# Side-chain replacements in a minibinder against a NinX family phage protein

The target was a phage protein of the NinX family from *Chromobacterium haemolyticum*.

Target sequence: MEMNGIETPTLTGAALDYAVAVASGQKNPQPGLDGGCVVSHGHTLHRFCPSTEWAHGGPLLDKFAVSVTPLSDAQWRAEEFITHETALGDEYLVATMRCIVMAELGQIVKVPEQLCRRDST

Starting binder sequence: MTRKEIVRMLLAMVRSGDMDVEESKESLLEVVDYAMERAAGDPEMMEHLERLRYLAGRFFDALAAGDEDLAEEIMEQMDEVRESIREVKRR

Predicted starting complex, target first:
């Protein structure tokens, strides 16, 4: 599986979700057939969308102490307690998830090529 | 804000009842415990996280006691540990 190094502050969508899966210790994170990020629960693979779905992102807030502050009506700043690493995003969950990735994995993360910057507008 | 200003603000929140010190302490220590679970295979990171956990606990105890100088000193020590944690993660 080919991996690309991506700057954490630029992560979005499935690439960000994958990085969050790695950072949060999800089991067997990988590209799904539809191009999203999937993880293992038992013997089945499940979609993992913490950067866009609160049902997936919310539980991570119990595991990571992240403070989030609005800088404007379109920009949020997150800061993580253990490292004081920070991140920005145009949505609450995006800033939060980038911050978790920054704190756990750092400035550059390896992401499967299938999940990188695929845009089918 | 300086460390002293942050500590004074936190002490004011404790005195006013806006912050429950024991609940805040428990919540934050659980977050550190989760980080320690994931660091079990990294003895250097584990050492730093154990120290951060110890200092965080003492920080909240200092706030409960109203000890501004001790809380500020512990905050400085936590920042030093954070720098060590970031160094390990960059390797």
């Amino acid at each position: 599986m080919e991996m690309n190094g991506i700057e954490t502050p630029t992560l979005t969508g499935a690439a960000l979700d994958y990085a969050v899966a790695v950072a949060s210790g999800q089991k067997n994170p990988q590209p799904g057939l539809d191009g999203g990020c999937v993880v293992s629960h038992g013997h089945t693979l499940h979609r993992f969308c913490p950067s866009t779905e609160w049902a997936h992102g919310g539980p991570l807030l119990d595991k990571f102490a992240v403070s989030v502050t609005p800088l404007s009506d379109a920009q949020w700043r997150a800061e993580e307690f253990i490292t004081h690493e920070t991140a920005l995003g145009d949505e609450y969950l995006v800033a939060t998830m980038r911050c978790i990735v920054m704190a756990e994995l750092g400035q550059i993360v390896k992401v499967p090529e299938q999940l990188c910057r695929r845009d089918s507008t | 804000m300086t460390r002293k200003e942050i500590v004074r603000m936190l002490l004011a929140m404790v005195r006013s009842g806006d912050m429950d010190v024991e609940e805040s302490k428990e919540s934050l220590l659980e977050v550190v415990d989760y980080a320690m679970e994931r660091a079990a295979g990294d003895p250097e990171m584990m050492e730093h996280l154990e120290r951060l956990r110890y200092l965080a606990g003492r920080f909240f105890d200092a706030l409960a006691a109203g000890d501004e100088d001790l809380a500020e000193e512990i905050m400085e020590q936590m920042d030093e540990v954070r720098e060590s944690i970031r160094e390990v993660k960059r390797r």

All structures and changes in binding were predicted computationally, and none was confirmed by measurement.

## 1. Tyr34→Asp and Lys89→Leu

For Tyr34→Asp with Lys89→Leu, predicted binding was far lower than for the starting design. The binder's Tyr34, on helix 2, had rested against target Lys63 and Phe64 and hydrogen-bonded to the Ser24 backbone. Its Lys89, on helix 4, had contacted target Thr83 and Ala103, hydrogen-bonded to the latter's backbone and formed a salt bridge with Glu104. The variant could not be placed reliably on the target, and losing either the ring or the positive charge may have been responsible.

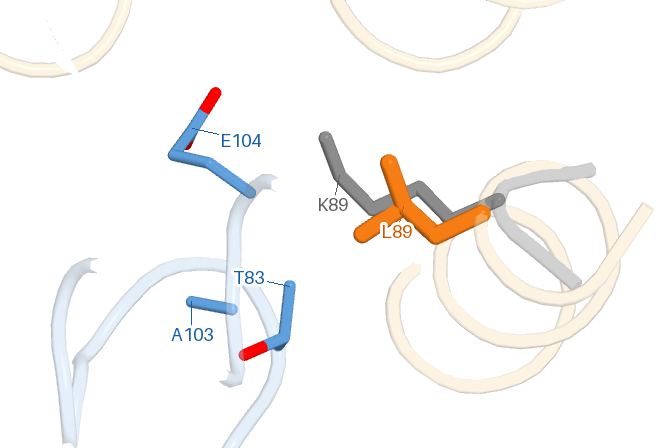
Lys89→Leu laid onto the earlier design's pose near target Thr83, Ala103 and Glu104, with the old side chain gray, the new one orange and target residues blue. These views use one predicted model apiece and draw its polar contacts as dashes; the description keeps to bonds found in a majority of the models.

## 2. Leu28→Gly

The Leu28→Gly variant was expected to bind more weakly than the starting design. Leu28, on binder helix 2, had lain against target Phe81, which glycine hardly reached. Binder Val31 and Val32 gained contact with target Ile82, while Tyr34 lost its hydrogen bond to the target. The new contacts apparently did not compensate for the lost nonpolar cover on Phe81.

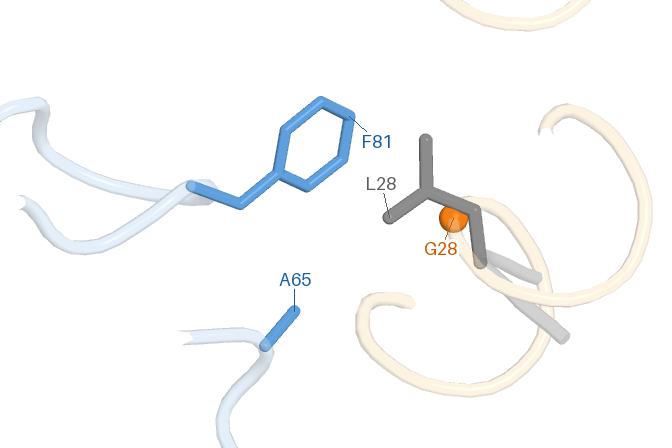
Leu28→Gly beside target Ala65 and Phe81.

## 3. Tyr34→Gln and Arg38→Lys

Tyr34→Gln with Arg38→Lys was predicted to reduce binding greatly. Arg38, on binder helix 2, had leaned on target Phe64 and formed a salt bridge with Glu104. Lysine retained the charge, but both replacements removed flat groups suited to lying against Phe64. With no dependable model of the complex, their effects could not be separated.

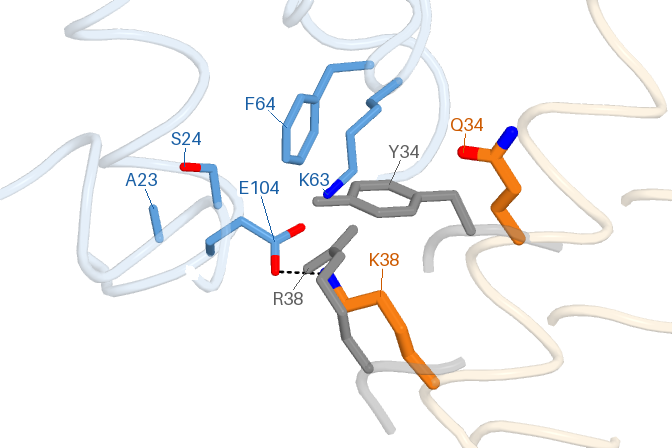
Tyr34→Gln and Arg38→Lys with target Ala23, Ser24, Lys63, Phe64 and Glu104.

## 4. Arg86→Lys

For Arg86→Lys, computed binding was about steady, and the starting design was retained. On binder helix 4, lysine preserved arginine's contact with target Thr83 but not the hydrogen bond to its backbone. That bond therefore seemed to contribute little.

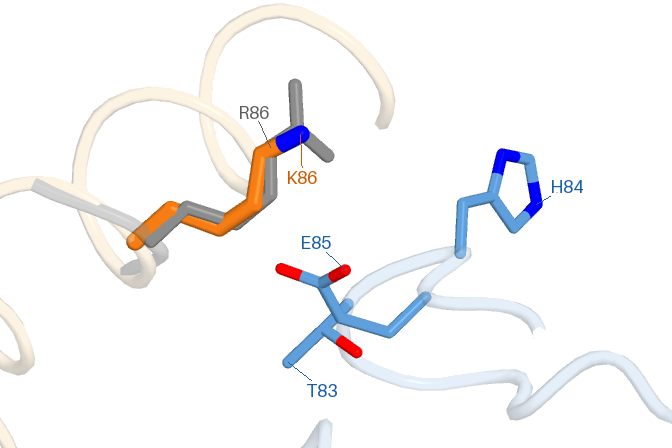
Arg86→Lys beside target Thr83, His84 and Glu85.

## 5. Tyr34→Phe and Leu52→Trp

With Tyr34→Phe and Leu52→Trp, binding was expected to be much weaker than the starting design's. No trustworthy bound arrangement emerged. Phenylalanine lacked the hydroxyl for bonding to target Ser24, and tryptophan may have been too bulky where Leu52, on binder helix 3, had met target Ile82. Neither replacement was tested alone.

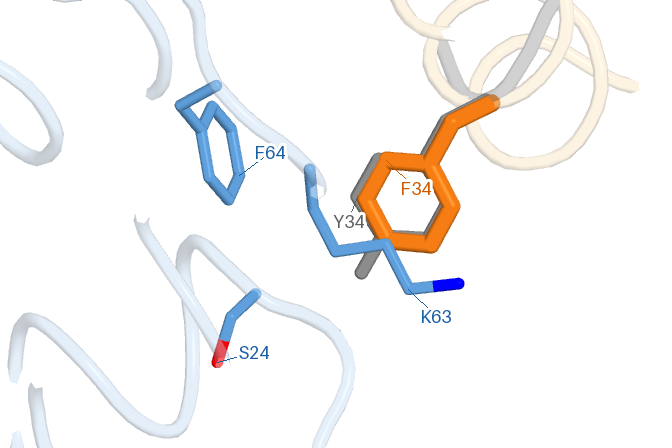
Tyr34→Phe laid onto the earlier design's pose, with target Ser24, Lys63 and Phe64.

## 6. Leu28→Phe and Ile85→Tyr

The prediction for Leu28→Phe with Ile85→Tyr was a large loss of binding. Binder Leu28 had contacted target Phe81, and Ile85, on binder helix 4, the adjacent target Ile82. Larger, rigid rings may have crowded this hydrophobic patch, although the modelled complex was too uncertain to show it.

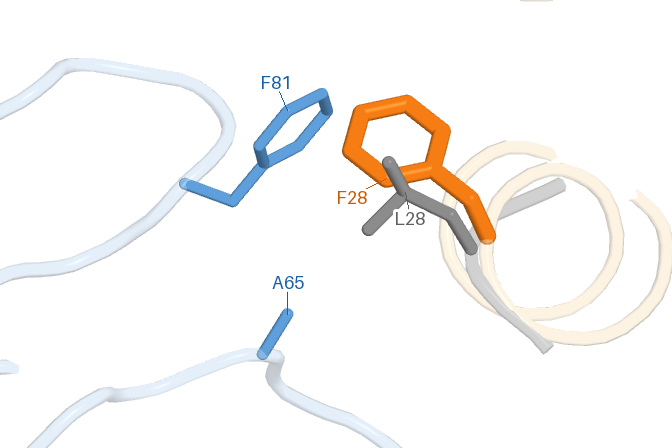
Leu28→Phe laid onto the earlier design's pose, with target Ala65 and Phe81.

## 7. Leu28→Phe

For Leu28→Phe alone, predicted binding was again far lower than the starting design's, with no reliable placement. This replacement was thus sufficient for a loss like that of variant 6. Since glycine had also fared worse, the space beside target Phe81 appeared to suit a medium-sized aliphatic side chain.

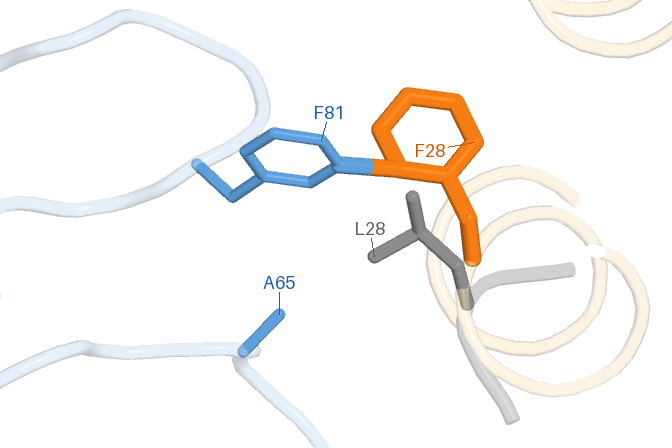
Leu28→Phe beside target Ala65 and Phe81.

## 8. Ile6→Glu and Tyr34→Trp

The variant with Ile6→Glu and Tyr34→Trp was expected to bind more strongly than the starting design, and it became the best design so far. Position 6, on binder helix 1, had no persistent target contact before or after. Trp34 still lay against target Lys63 but gave up the Phe64 contact and the Ser24 hydrogen bond, which was evidently dispensable here. A broad indole could plausibly cover the aliphatic part of Lys63 well, but the gain could not be assigned to either replacement.

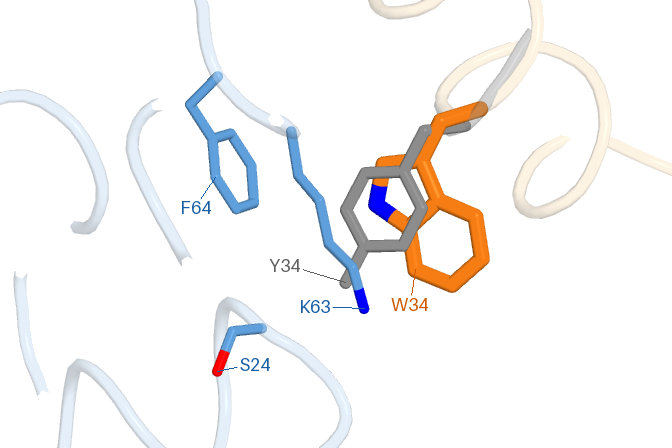
Tyr34→Trp with target Ser24, Lys63 and Phe64.

## 9. Leu52→Phe

Leu52→Phe was predicted to reduce binding relative to variant 8. Both side chains contacted target Phe81 and Ile82. Elsewhere, binder Lys89 gained a hydrogen bond to the backbone of target Ala103, while binder Ile85 lost contact with target Ile82. The ring may have disturbed neighbouring packing without reaching any new partner.

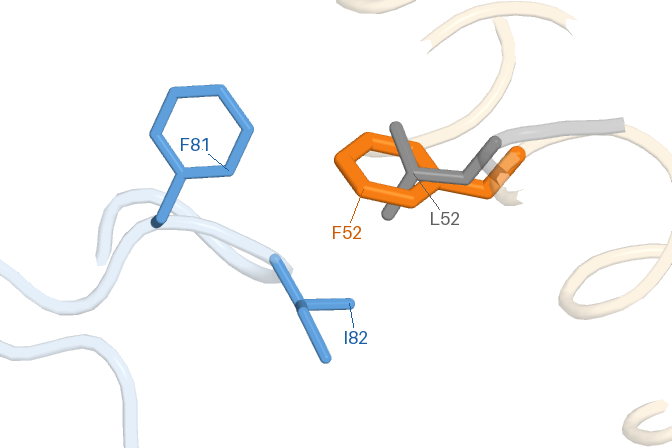
Leu52→Phe beside target Phe81 and Ile82.

## 10. Leu52→Glu and Arg82→Tyr

For Leu52→Glu with Arg82→Tyr, computed binding was far lower than for variant 8, and the binder's position was unresolved. Arg82, on binder helix 4, had stretched along target Phe81 to His84 and hydrogen-bonded to the Phe81 backbone. Tyrosine probably could not reproduce that flexible reach, while glutamate put a charge beside the target's nonpolar Phe81 and Ile82. Either could have caused the loss.

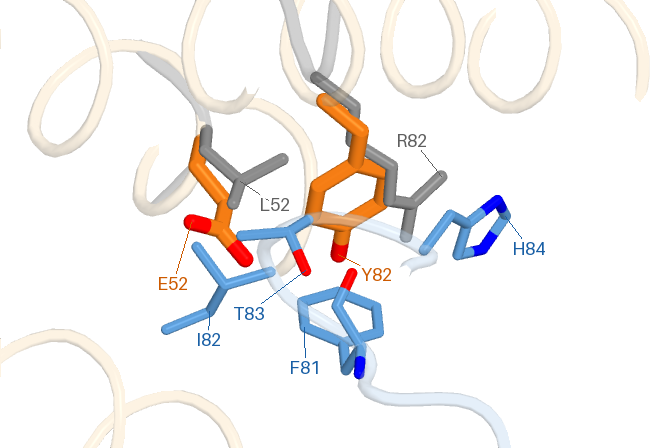
Leu52→Glu and Arg82→Tyr laid onto the earlier design's pose, with target Phe81, Ile82, Thr83 and His84.

## 11. Arg3→Asn

The Arg3→Asn variant was expected to bind more strongly than variant 8 and was carried forward. Arg3, on binder helix 1, had only grazed target His84, and asparagine made no lasting contact. Binder Val32 newly met target Phe81, suggesting a small adjustment of the interface, but the contacts did not clearly explain the gain.

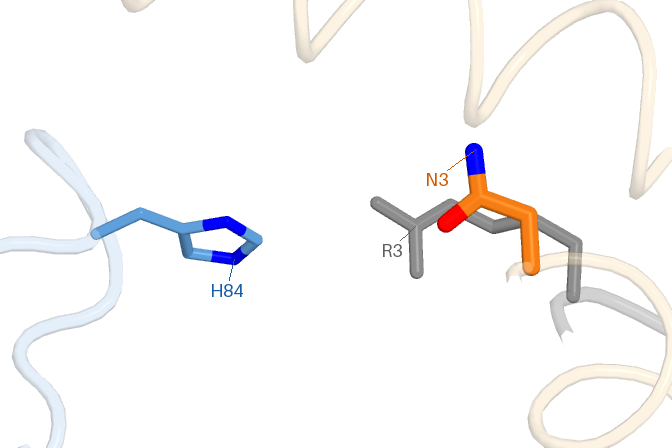
Arg3→Asn near target His84.

## 12. Leu52→Phe and Ala56→Thr

Leu52→Phe with Ala56→Thr was predicted to enhance binding over variant 11, and both replacements were kept. These helix 3 positions retained their target partners: Phe81 and Ile82 for Phe52, and Phe81 for Thr56. Binder Met78 gained contact with target Phe81 as Val32 lost it, and binder Ile85 again parted from target Ile82.

Phe52 alone had been unfavourable in variant 9, so its effect may have depended on its neighbours, with the branched threonine perhaps completing the packing around Phe81. However, Ala56→Thr was never tested alone, and position 3 had also changed in the meantime.

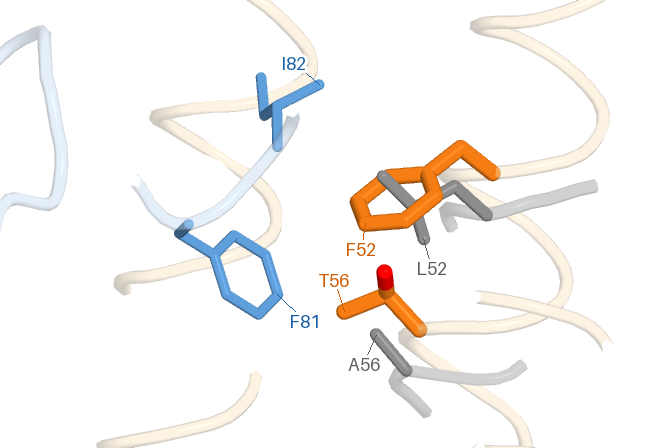
Leu52→Phe and Ala56→Thr beside target Phe81 and Ile82.

## 13. Glu76→Lys

For Glu76→Lys, modelled binding was essentially unchanged, and variant 12 remained the best design so far. Neither side chain at this position on binder helix 4 consistently touched the target, which probably explained why the charge reversal was tolerated.

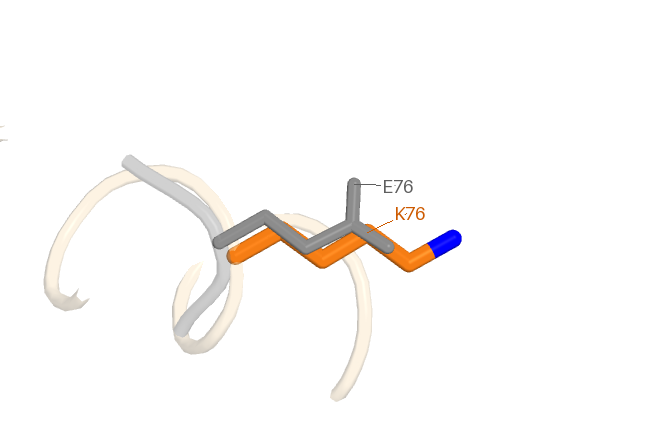
Glu76→Lys, with no target residue close enough to be drawn.

## 14. Phe52→Leu and Lys89→His

With Phe52→Leu and Lys89→His, binding was expected to be weaker than that of the best design so far. Leu52 reached target Ile82 but not Phe81, and binder Val31 also came to touch Ile82. His89 hydrogen-bonded to the backbone of target Ala103 and touched Glu104, but lacked lysine's salt bridge and its packing against Thr83 and Ala103, as might be expected of a shorter, mostly neutral side chain. The losses at either position could have mattered.

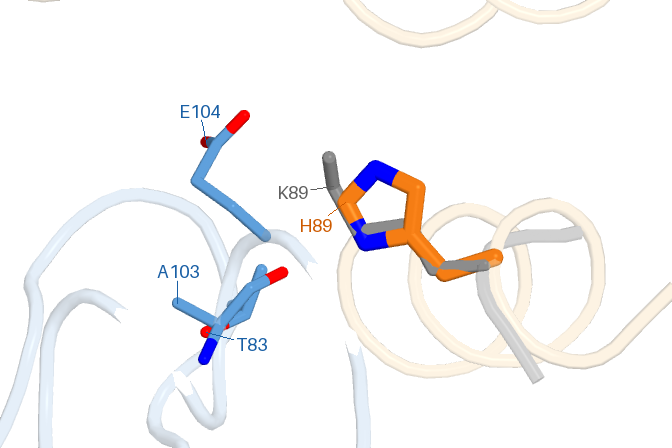
Lys89→His with target Thr83, Ala103 and Glu104.

## 15. Trp34→Met and Thr56→Ala

The prediction for Trp34→Met with Thr56→Ala was reduced binding relative to variant 12. Met34 kept the contact with target Lys63, although it offered less surface than an indole. Ala56 no longer engaged target Phe81, nor did binder Met78, and binder Lys89 lost contact with target Thr83. This was consistent with Thr56 supporting the packing around Phe81, but did not isolate its role.

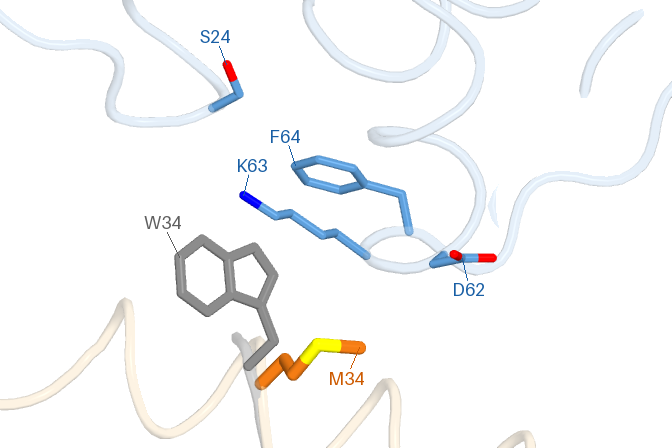
Trp34→Met with target Ser24, Asp62, Lys63 and Phe64.

## 16. Ala35→Met and Arg82→Tyr

For Ala35→Met with Arg82→Tyr, predicted binding was far lower than for variant 12, and no credible complex was obtained. Ala35, on binder helix 2, had only brushed target Ile82, and methionine may not have fitted there. Binder Arg82 had hydrogen-bonded to target His84 and to the backbones of Phe81 and Ile82. Both variants containing Tyr82 fared very poorly, which implicated the loss of arginine, though each carried a second replacement.

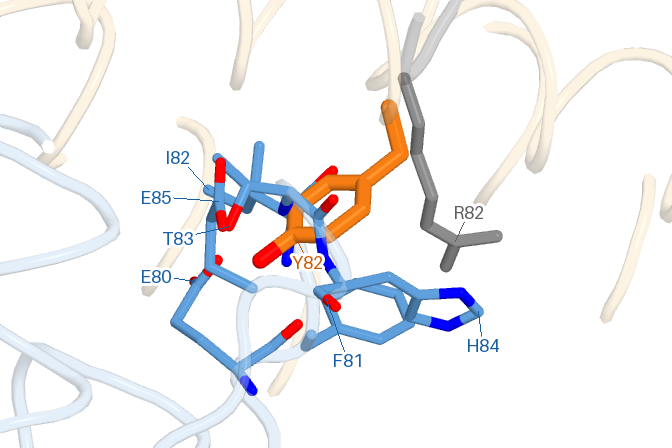
Arg82→Tyr laid onto the earlier design's pose, with target Glu80 to Glu85.

## The final design and the target's preferences

The best design overall was variant 12, which carried Arg3→Asn, Ile6→Glu, Tyr34→Trp, Leu52→Phe and Ala56→Thr. It was predicted to bind far better than the starting design, and its interface was modelled with confidence.

Final binder sequence: MTNKEEVRMLLAMVRSGDMDVEESKESLLEVVDWAMERAAGDPEMMEHLERFRYLTGRFFDALAAGDEDLAEEIMEQMDEVRESIREVKRR

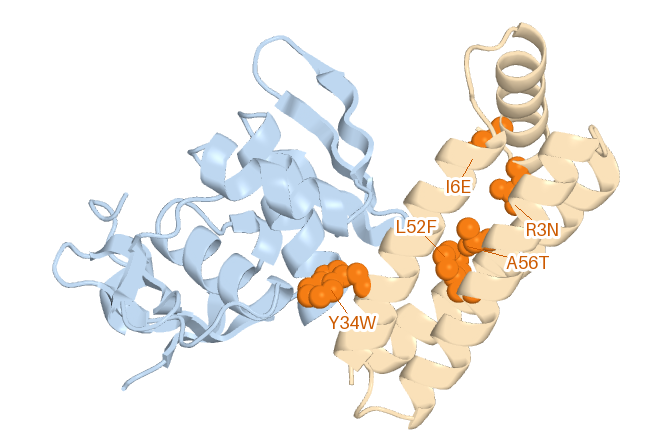
The final complex, with the target pale blue, the binder pale orange and the side chains that differ from the start as orange spheres.

The predictions favoured a closely fitted, largely nonpolar surface around target Phe81 and Ile82. Binder Leu28, Phe52, Thr56 and Met78 surrounded the former, while Val32 and Phe52 met the latter. Leucine was preferred at position 28, and phenylalanine at position 52 was favoured only in designs that also held Thr56 and Asn3. Target Lys63 was covered by binder Val31 and by position 34, where the best designs had the large aromatic tryptophan.

Around this core, the predictions favoured long, positively charged binder side chains: Arg82 for hydrogen bonds along target Phe81 to His84, and Arg38 and Lys89 for salt bridges with target Glu104. Binder positions 76 and 86 tolerated lysine, and the peripheral position 3 did better with asparagine than with arginine.

The predictions argued directly against glycine or phenylalanine at binder position 28. From paired replacements only, they also cautioned against smaller side chains at 34, tryptophan or glutamate at 52, tyrosine at 82 and loss of the positive charge at 89.